Designing a minibinder against an EcsC family protein

The target is an EcsC family protein from Brachyspira aalborgi, and the sequence used may be just one domain of it. Every structure and binding effect described here is computed, not measured.

Target sequence: MAIEPEQVLSIIKTVSNIPTVKINREKYLIKEFSNDYSDIMNDILDKGPFSAVVPKEFIEKKAKDAINFEVTKATAISFAAGLPGGLAMIGTIPADLTQFMGHSLRIVQKLAYLSGMPGF

Starting design: DEEEKAFDRAKRRRRLAILIFAIEIFRELFSEFRDNDDDDDDVKIFYKIFDFEIDVAEDMEKEDEKQ

Predicted complex (target, then binder):
């Protein structure tokens, strides 16, 4: 099933406004970098970790953590709901789609902030 | 046993779907943000992570189809 670009942007906007999906840029960066890079935290917040000269391997680890965390959470919920995937696939398409998109958008937001993009 | 296999297949499909959807959205978003070619080099590590995880998920899905 093909999704038109305009429809994708509308769904992204709607799902991004869900409080459990929206990730605050400043809180995320402080959480991930303040233990190791508190001395340059203002630079990280201002222009992102690459431009603040955080080692690329540290940023890579944070990207791996973000992807793995969200993927793990997305699959753990299905198992905990009894017959994994079965009931959600039979009559709960909107709930399954919302969870899928929510976790995907959390990955996108985290990577956007790691790449230096401003807050949404 | 069959329930465990069905759960494993559903998990793998969900991983693949999330990875594909996230990388496509990120590519679109980053292309509008990009100021210069140096920014592209910085995020290549993200694309490498996605490519690796997608390859792993696709290999697992192919093994499931052999059953």
């Amino acid at each position: 099933m093909a999704i038109e670009p305009e429809q994708v942007l509308s769904i992204i906007k709607t799902v991004s406004n869900i409080p459990t999906v929206k990730i605050n840029r400043e809180k995320y960066l402080i959480k991930e970098f303040s233990n190791d890079y508190s001395d340059i935290m203002n630079d990280i917040l201002d222009k992102g970790p690459f431009s603040a000269v955080v080692p690329k391997e540290f940023i890579e680890k944070k990207a791996k953590d973000a992807i793995n965390f969200e993927v793990t959470k997305a699959t753990a919920i299905s198992f905990a709901a009894g017959l994994p995937g079965g009931l959600a696939m039979i009559g709960t398409i909107p709930a399954d789609l919302t969870q899928f998109m929510g976790h995907s958008l959390r990955i996108v937001q985290k990577l956007a902030y790691l790449s230096g993009m401003p807050g949404f | 046993d069959e329930e465990e296999k069905a759960f494993d297949r559903a998990k793998r499909r969900r991983r693949l779907a999330i990875l594909i959807f996230a990388i496509e959205i990120f590519r679109e978003l980053f292309s509008e943000f990009r100021d210069n070619d140096d920014d592209d080099d910085d995020v290549k590590i993200f694309y490498k992570i996605f490519d690796f995880e997608i390859d792993v998920a696709e290999d697992m899905e192919k093994e499931d189809e052999k059953q």

The binder has 67 residues and lays two helices against a mostly helical, largely nonpolar surface. Helix 1 runs from the target's F79 and T75, past F100 and S104, to the loop holding M117 and F120. Helix 2 covers the target's F50, A63, I67 and L111. Each round makes substitutions in the template, meaning the best design so far, and is compared with it.

1. The first round makes F33W and V43N. F33, in helix 1, rests on the target's M117 and P118, while V43, in helix 2, grazes its S115. After these substitutions, the binder is predicted to bind more loosely. W33 also reaches the target's G116 and N43 still grazes S115, but helix 2 loses packing on the target's F50 and A63, which may outweigh the larger ring's gain.

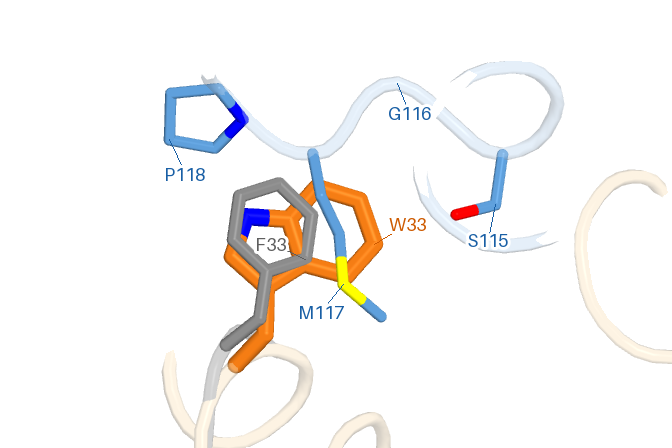
F33W beside the target's G116, M117 and P118, with the old side chain gray, the new one orange and target residues blue. Only one of the repeated predictions is pictured each time, with dashes for its possible hydrogen bonds; the text goes by what most predictions agree on, which may be fewer bonds.

2. I25A and F46V shrink a side chain on each helix. I25 packs against the target's I12, L105 and V108, and F46 against its F50, I59, A63, L111, L114 and S115. The variant is predicted to bind more strongly and becomes the template. A25 only brushes its old partners, V46 keeps L111, and the binder shifts, bringing F7 onto the target's T75 and A76. Less bulk may let the helices settle better, though neither substitution can be credited alone.

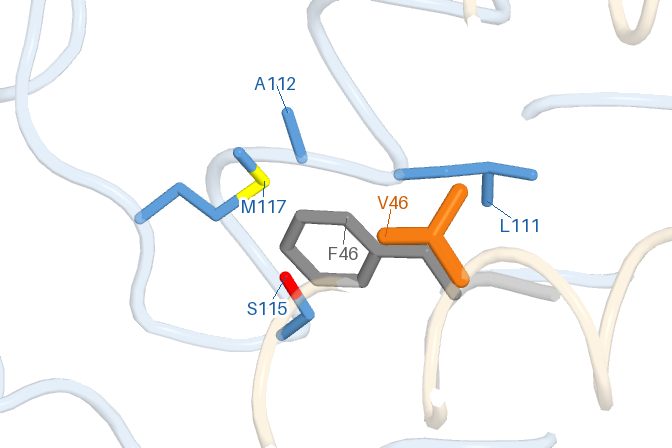
F46V near the target's L111, A112, S115 and M117, with the old binder laid onto the new pose.

3. F21E and L29M alter helix 1, where F21 lies on the target's F100, M101 and S104, and L29 on its I12. They yield a binder expected to grip far less firmly. No reliable binding position emerges. Methionine keeps leucine's nonpolar character, so the likelier cause is a charged glutamate facing a greasy patch, where it would shed water with little compensation.

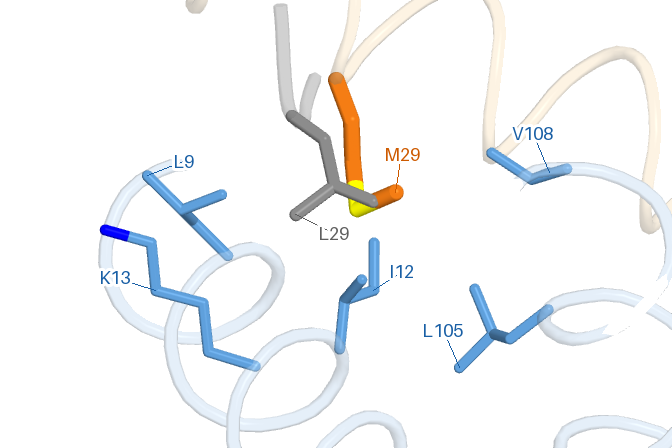
L29M near the target's L9, I12 and V108, with the variant laid onto the earlier design's pose.

4. Next come F7Y and A17G in helix 1. F7 covers the target's T75, A76 and F79, and A17 touches its F100. This variant is expected to bind much less strongly. Y7 loses A76, G17 hardly reaches F100, and K11 leaves the target's V71 and T72. Glycine both removes a packing methyl group and tends to destabilize helices, which may explain part of the loss.

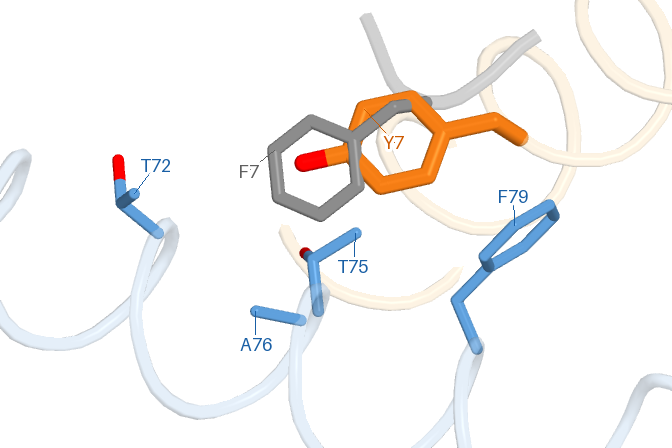
F7Y with the target's T72, T75, A76 and F79.

5. This round combines K11R, A22K and D42N. K11 lies along the target's V71, T72 and T75, A22 against its S104, and D42 on its G116 and M117. The combination is likely a large setback. The model cannot place the binder with confidence. A long, charged lysine in the space of a mid-interface alanine is a plausible culprit, but the other substitutions may contribute.

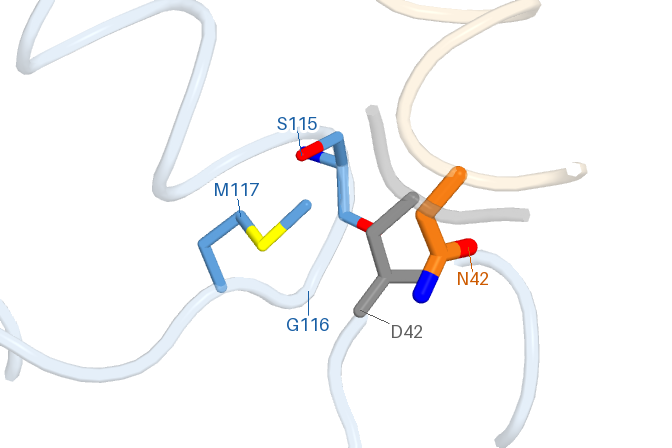
D42N by the target's S115, G116 and M117.

6. F30L and R34K sit near the end of helix 1. F30 contacts the target's M117 and F120, while R34, in the following loop, has no lasting partner. Following these substitutions, the modelled complex is less stable. L30 and K34 only skim M117, and the binder's V46 and F50 lose the target's L111 and I107, respectively. Looser packing along helix 2 may be part of the cost.

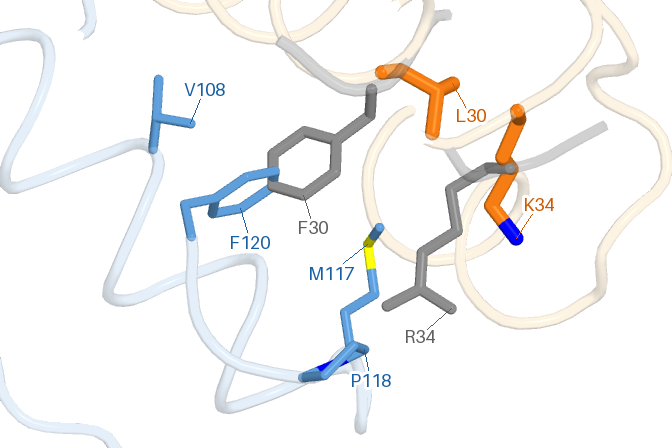
F30L and R34K near the target's M117, P118 and F120.

7. A10T and A25I enlarge two alanines in helix 1. A10 touches the target's F79, and A25 sits lightly over its I12, L105 and V108. With both changes, the binder is computed to bind far more loosely. It has no dependable pose. Restored isoleucine may not fit the arrangement adopted in round 2, and threonine is also less comfortable in a helix than alanine.

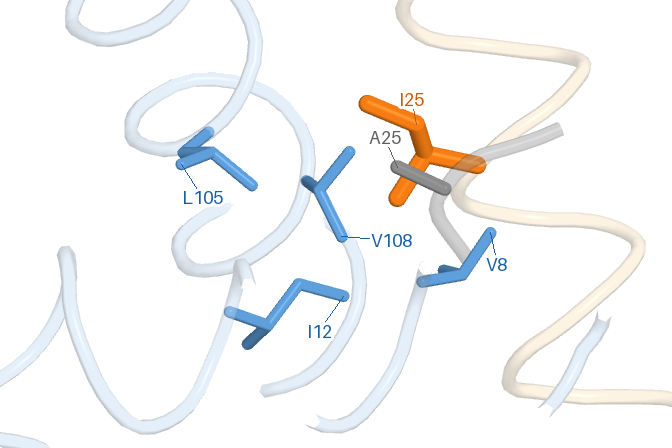
A25I among the target's V8, I12, L105 and V108.

8. A10L, R13Y and R15Q all fall in helix 1. A10 meets the target's F79, R13 has no steady contact, and R15 hydrogen-bonds to the target's N68 while lying on V71. Predicted binding is much weaker than the template's. The complex is too uncertain to read contacts from. Shorter glutamine may fail to bridge N68 and V71 as arginine does, but the three effects cannot be separated.

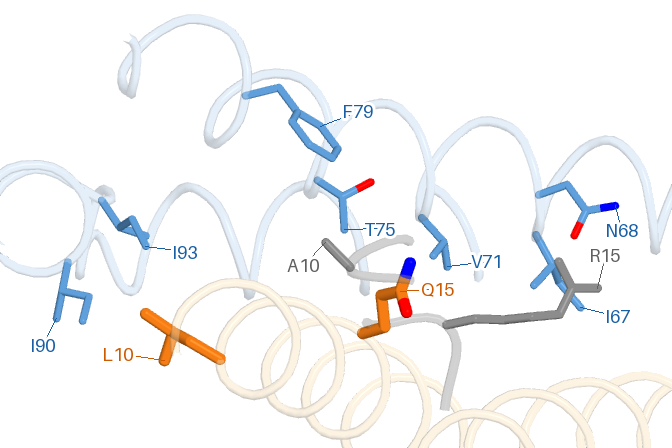
R15Q and A10L, with the target's N68, V71, T75 and F79.

9. E28D is paired with F30L. E28 leans on the target's I12, and F30 on its M117 and F120. The resulting binder is expected to hold the target far less firmly. No convincing pose is found. The drop exceeds that of round 6, which also had F30L, hinting that aspartate adds harm, perhaps through its shorter reach and poorer fit to a helix.

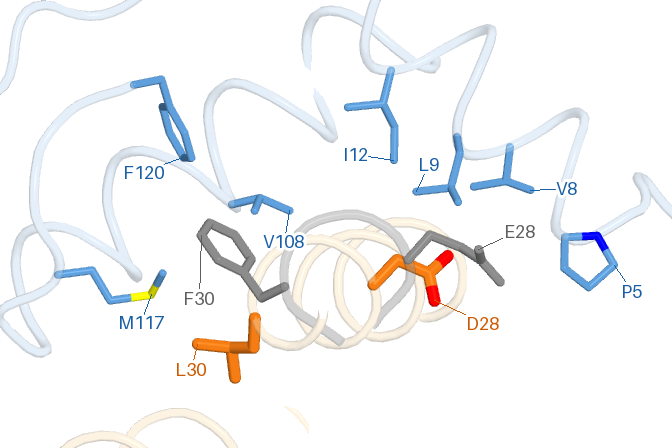
F30L and E28D near the target's I12, M117 and F120.

10. F21W and F30M replace the rings that meet the target's F100, M101 and S104 and its M117 and F120, respectively. The variant is predicted to bind much less strongly. W21 additionally reaches the target's I3 and L105, M30 loses F120, and the binder moves, pulling F7 off the target's A76 and K11 off V71 and T72. Tryptophan may gain local contact at the expense of how the whole helix sits.

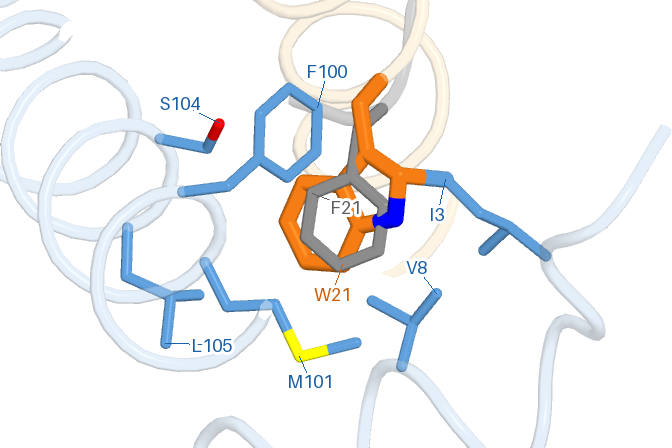
F21W among the target's I3, F100, M101, S104 and L105.

11. R14T and D42K change one residue on each helix. R14 packs on the target's T75 and hydrogen-bonds to S78 and the backbone of L83 and G86; D42 lies against the target's G116 and M117. The pair is likely an improvement and is carried forward. T14 packs on and hydrogen-bonds to T75, while K42 adds the target's S115. A compact threonine may cost less to hold still than arginine, and lysine's longer chain may cover the loop better.

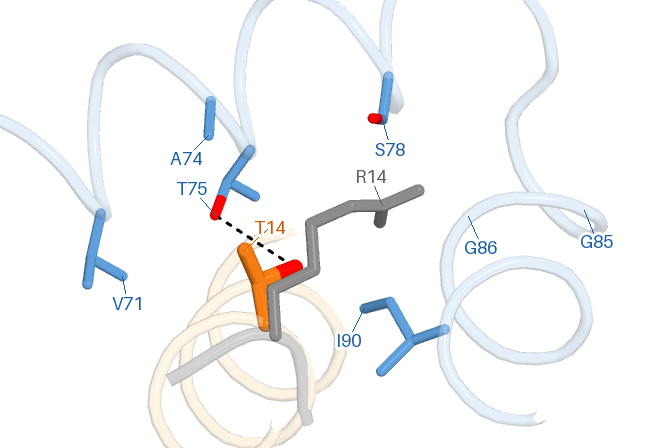
R14T near the target's A74, T75, S78 and G86.

12. In R13F and I45W, the first site has no regular partner, while I45 in helix 2 touches the target's F50 and S115. The complex is predicted to be less stable. F13 finds no steady contact, but W45 spreads onto the target's I59, E60, A63 and L114 and hydrogen-bonds to E60. The binder's K48 also comes close to the target's K56, so repulsion, or the exposed F13 ring, may cancel that gain.

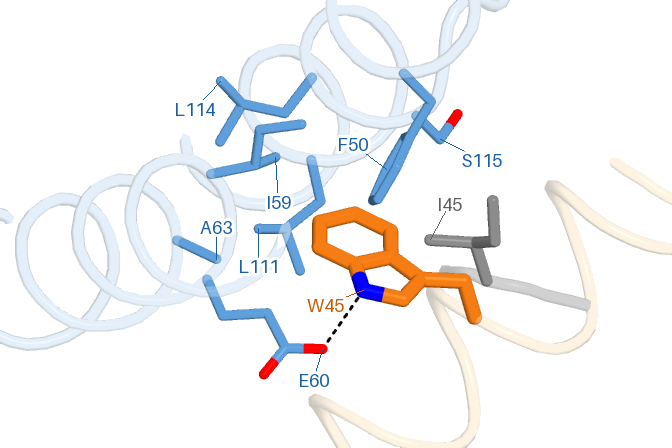
I45W with the target's F50, I59, E60, A63 and L114.

13. L29V and F30W change neighbors in helix 1. L29 spans the target's I12 and F120, and F30 its M117 and F120. Afterward, the binder is expected to bind far more loosely. V29 loses I12 and W30 loses F120. Valine seems too short to span its gap, and tryptophan may be poorly shaped for the adjacent space.

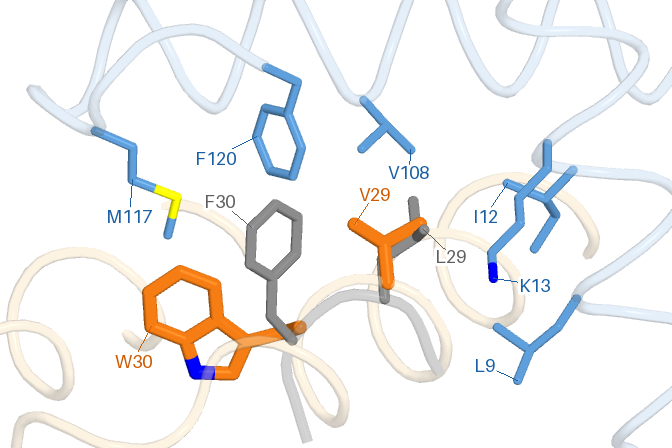
L29V and F30W by the target's I12, M117 and F120.

14. R13Y and R15Y replace two arginines, R13 without a steady partner and R15 engaging the target's N68 and V71. The variant is computed to bind much less strongly. Y13 remains unengaged, and Y15 packs on the target's I67 and V71 without the N68 hydrogen bond. As in round 8, losing R15 may matter, although both variants also carry R13Y.

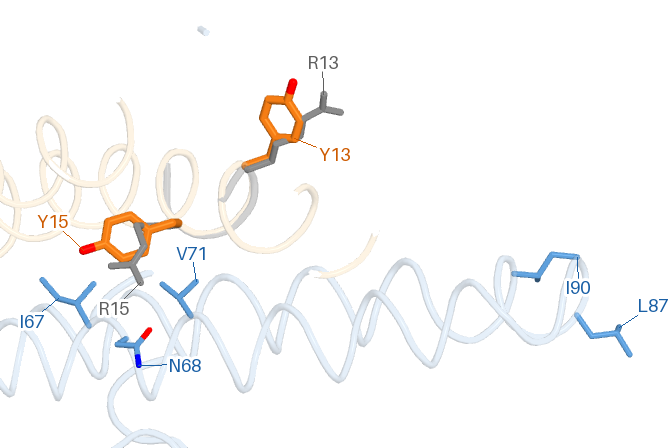
R15Y and R13Y, with the target's I67, N68 and V71.

15. R13D and E53K reverse two charges. R13 again has no stable contact, and E53 in helix 2 rests on the target's I67. They give a binder with a far weaker predicted grip. Its placement is uncertain, and the old contacts do not explain so large a loss. Altered charge balance or helix stability is a possibility.

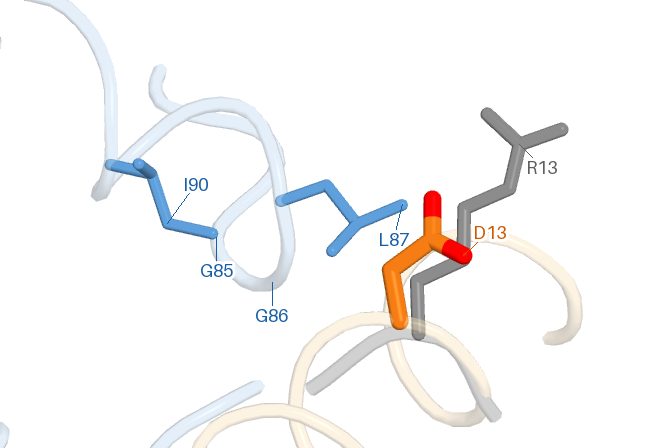
R13D near the target's G85, G86, L87 and I90.

16. F7V and K11Y lie a helical turn apart. F7 covers the target's T75, A76 and F79, while K11 hydrogen-bonds to its T72 and packs on T75. The variant is predicted to bind less strongly. V7 retains only F79; Y11 hydrogen-bonds to the target's N68 and lies along V71, T72 and T75. Those contacts apparently do not make up for losing the broad ring at position 7.

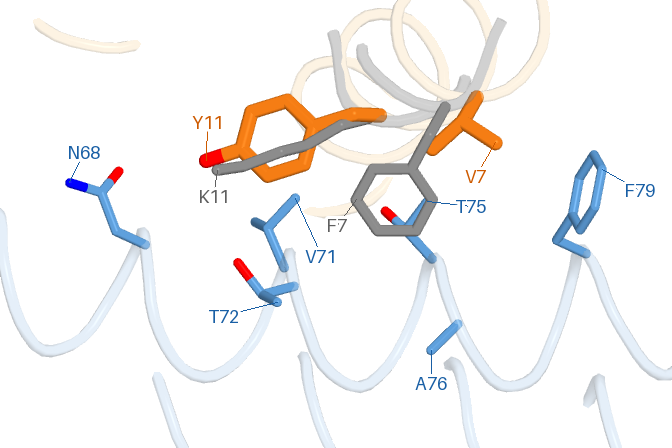
K11Y and F7V along the target's N68, V71, T72, T75, A76 and F79.

17. A10L, F30V and F33Y alter both ends of helix 1. A10 touches the target's F79, F30 its M117 and F120, and F33 now has no steady contact. The set is likely an improvement and is kept. L10 packs on the target's T75, S78, F79 and P84. V30 keeps F120, the binder's F26 gains it, and Y33 grazes the target's K13. Leucine plausibly fills space that alanine leaves open, which would put the blame in round 8 on its companions, but no variant isolates it.

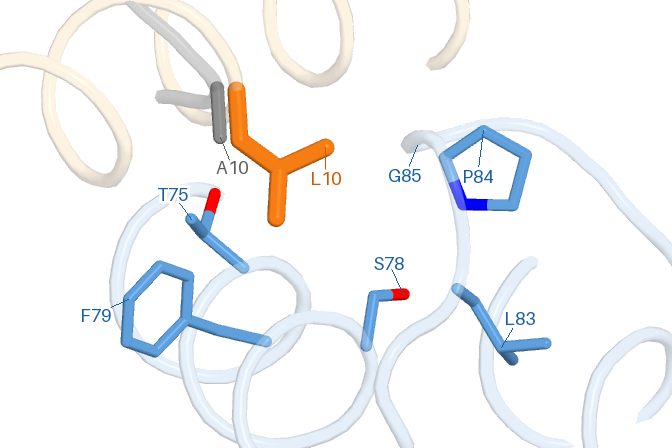
A10L with the target's T75, S78, F79 and P84.

The round 17 variant is the best overall, carrying A10L, R14T, I25A, F30V, F33Y, D42K and F46V. It has a confidently modelled interface and is predicted to bind far better than the starting design.

Final design: DEEEKAFDRLKRRTRLAILIFAIEAFRELVSEYRDNDDDDDKVKIVYKIFDFEIDVAEDMEKEDEKQ

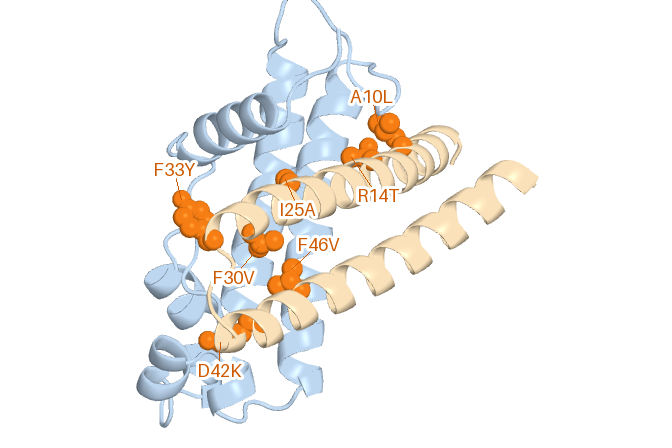
The final complex, with the target pale blue, the binder pale orange and side chains that differ from the start as orange spheres.

The predictions favor a long nonpolar stripe on helix 1 with side chains of well-matched size, though every preference comes from combined substitutions. The binder's F7 and L10 cover the target's T75 and F79; A17, I18 and F21 surround its F100; and F26, L29 and V30 meet its F120, with L29 also reaching I12. Long polar side chains suit the edge, where K11 and R15 hydrogen-bond to the target's N68 and lie across V71, and E32 forms a salt bridge with its K13. Compact residues are favored at binder positions 14, 22 and 25. On helix 2, V46, I49 and F50 gather around the target's L111, and K42 follows its G116 and M117.

The predictions argue against charge at binder positions 21 and 22, glycine at 17, shorter side chains at 28 and 29, and replacing F7 or R15. Every variant replacing R13 also fares worse, although it has no steady contact. Extra bulk deserves caution, since each variant with a new tryptophan, at 21, 30, 33 or 45, is predicted to bind more weakly, even where the ring touches more of the target.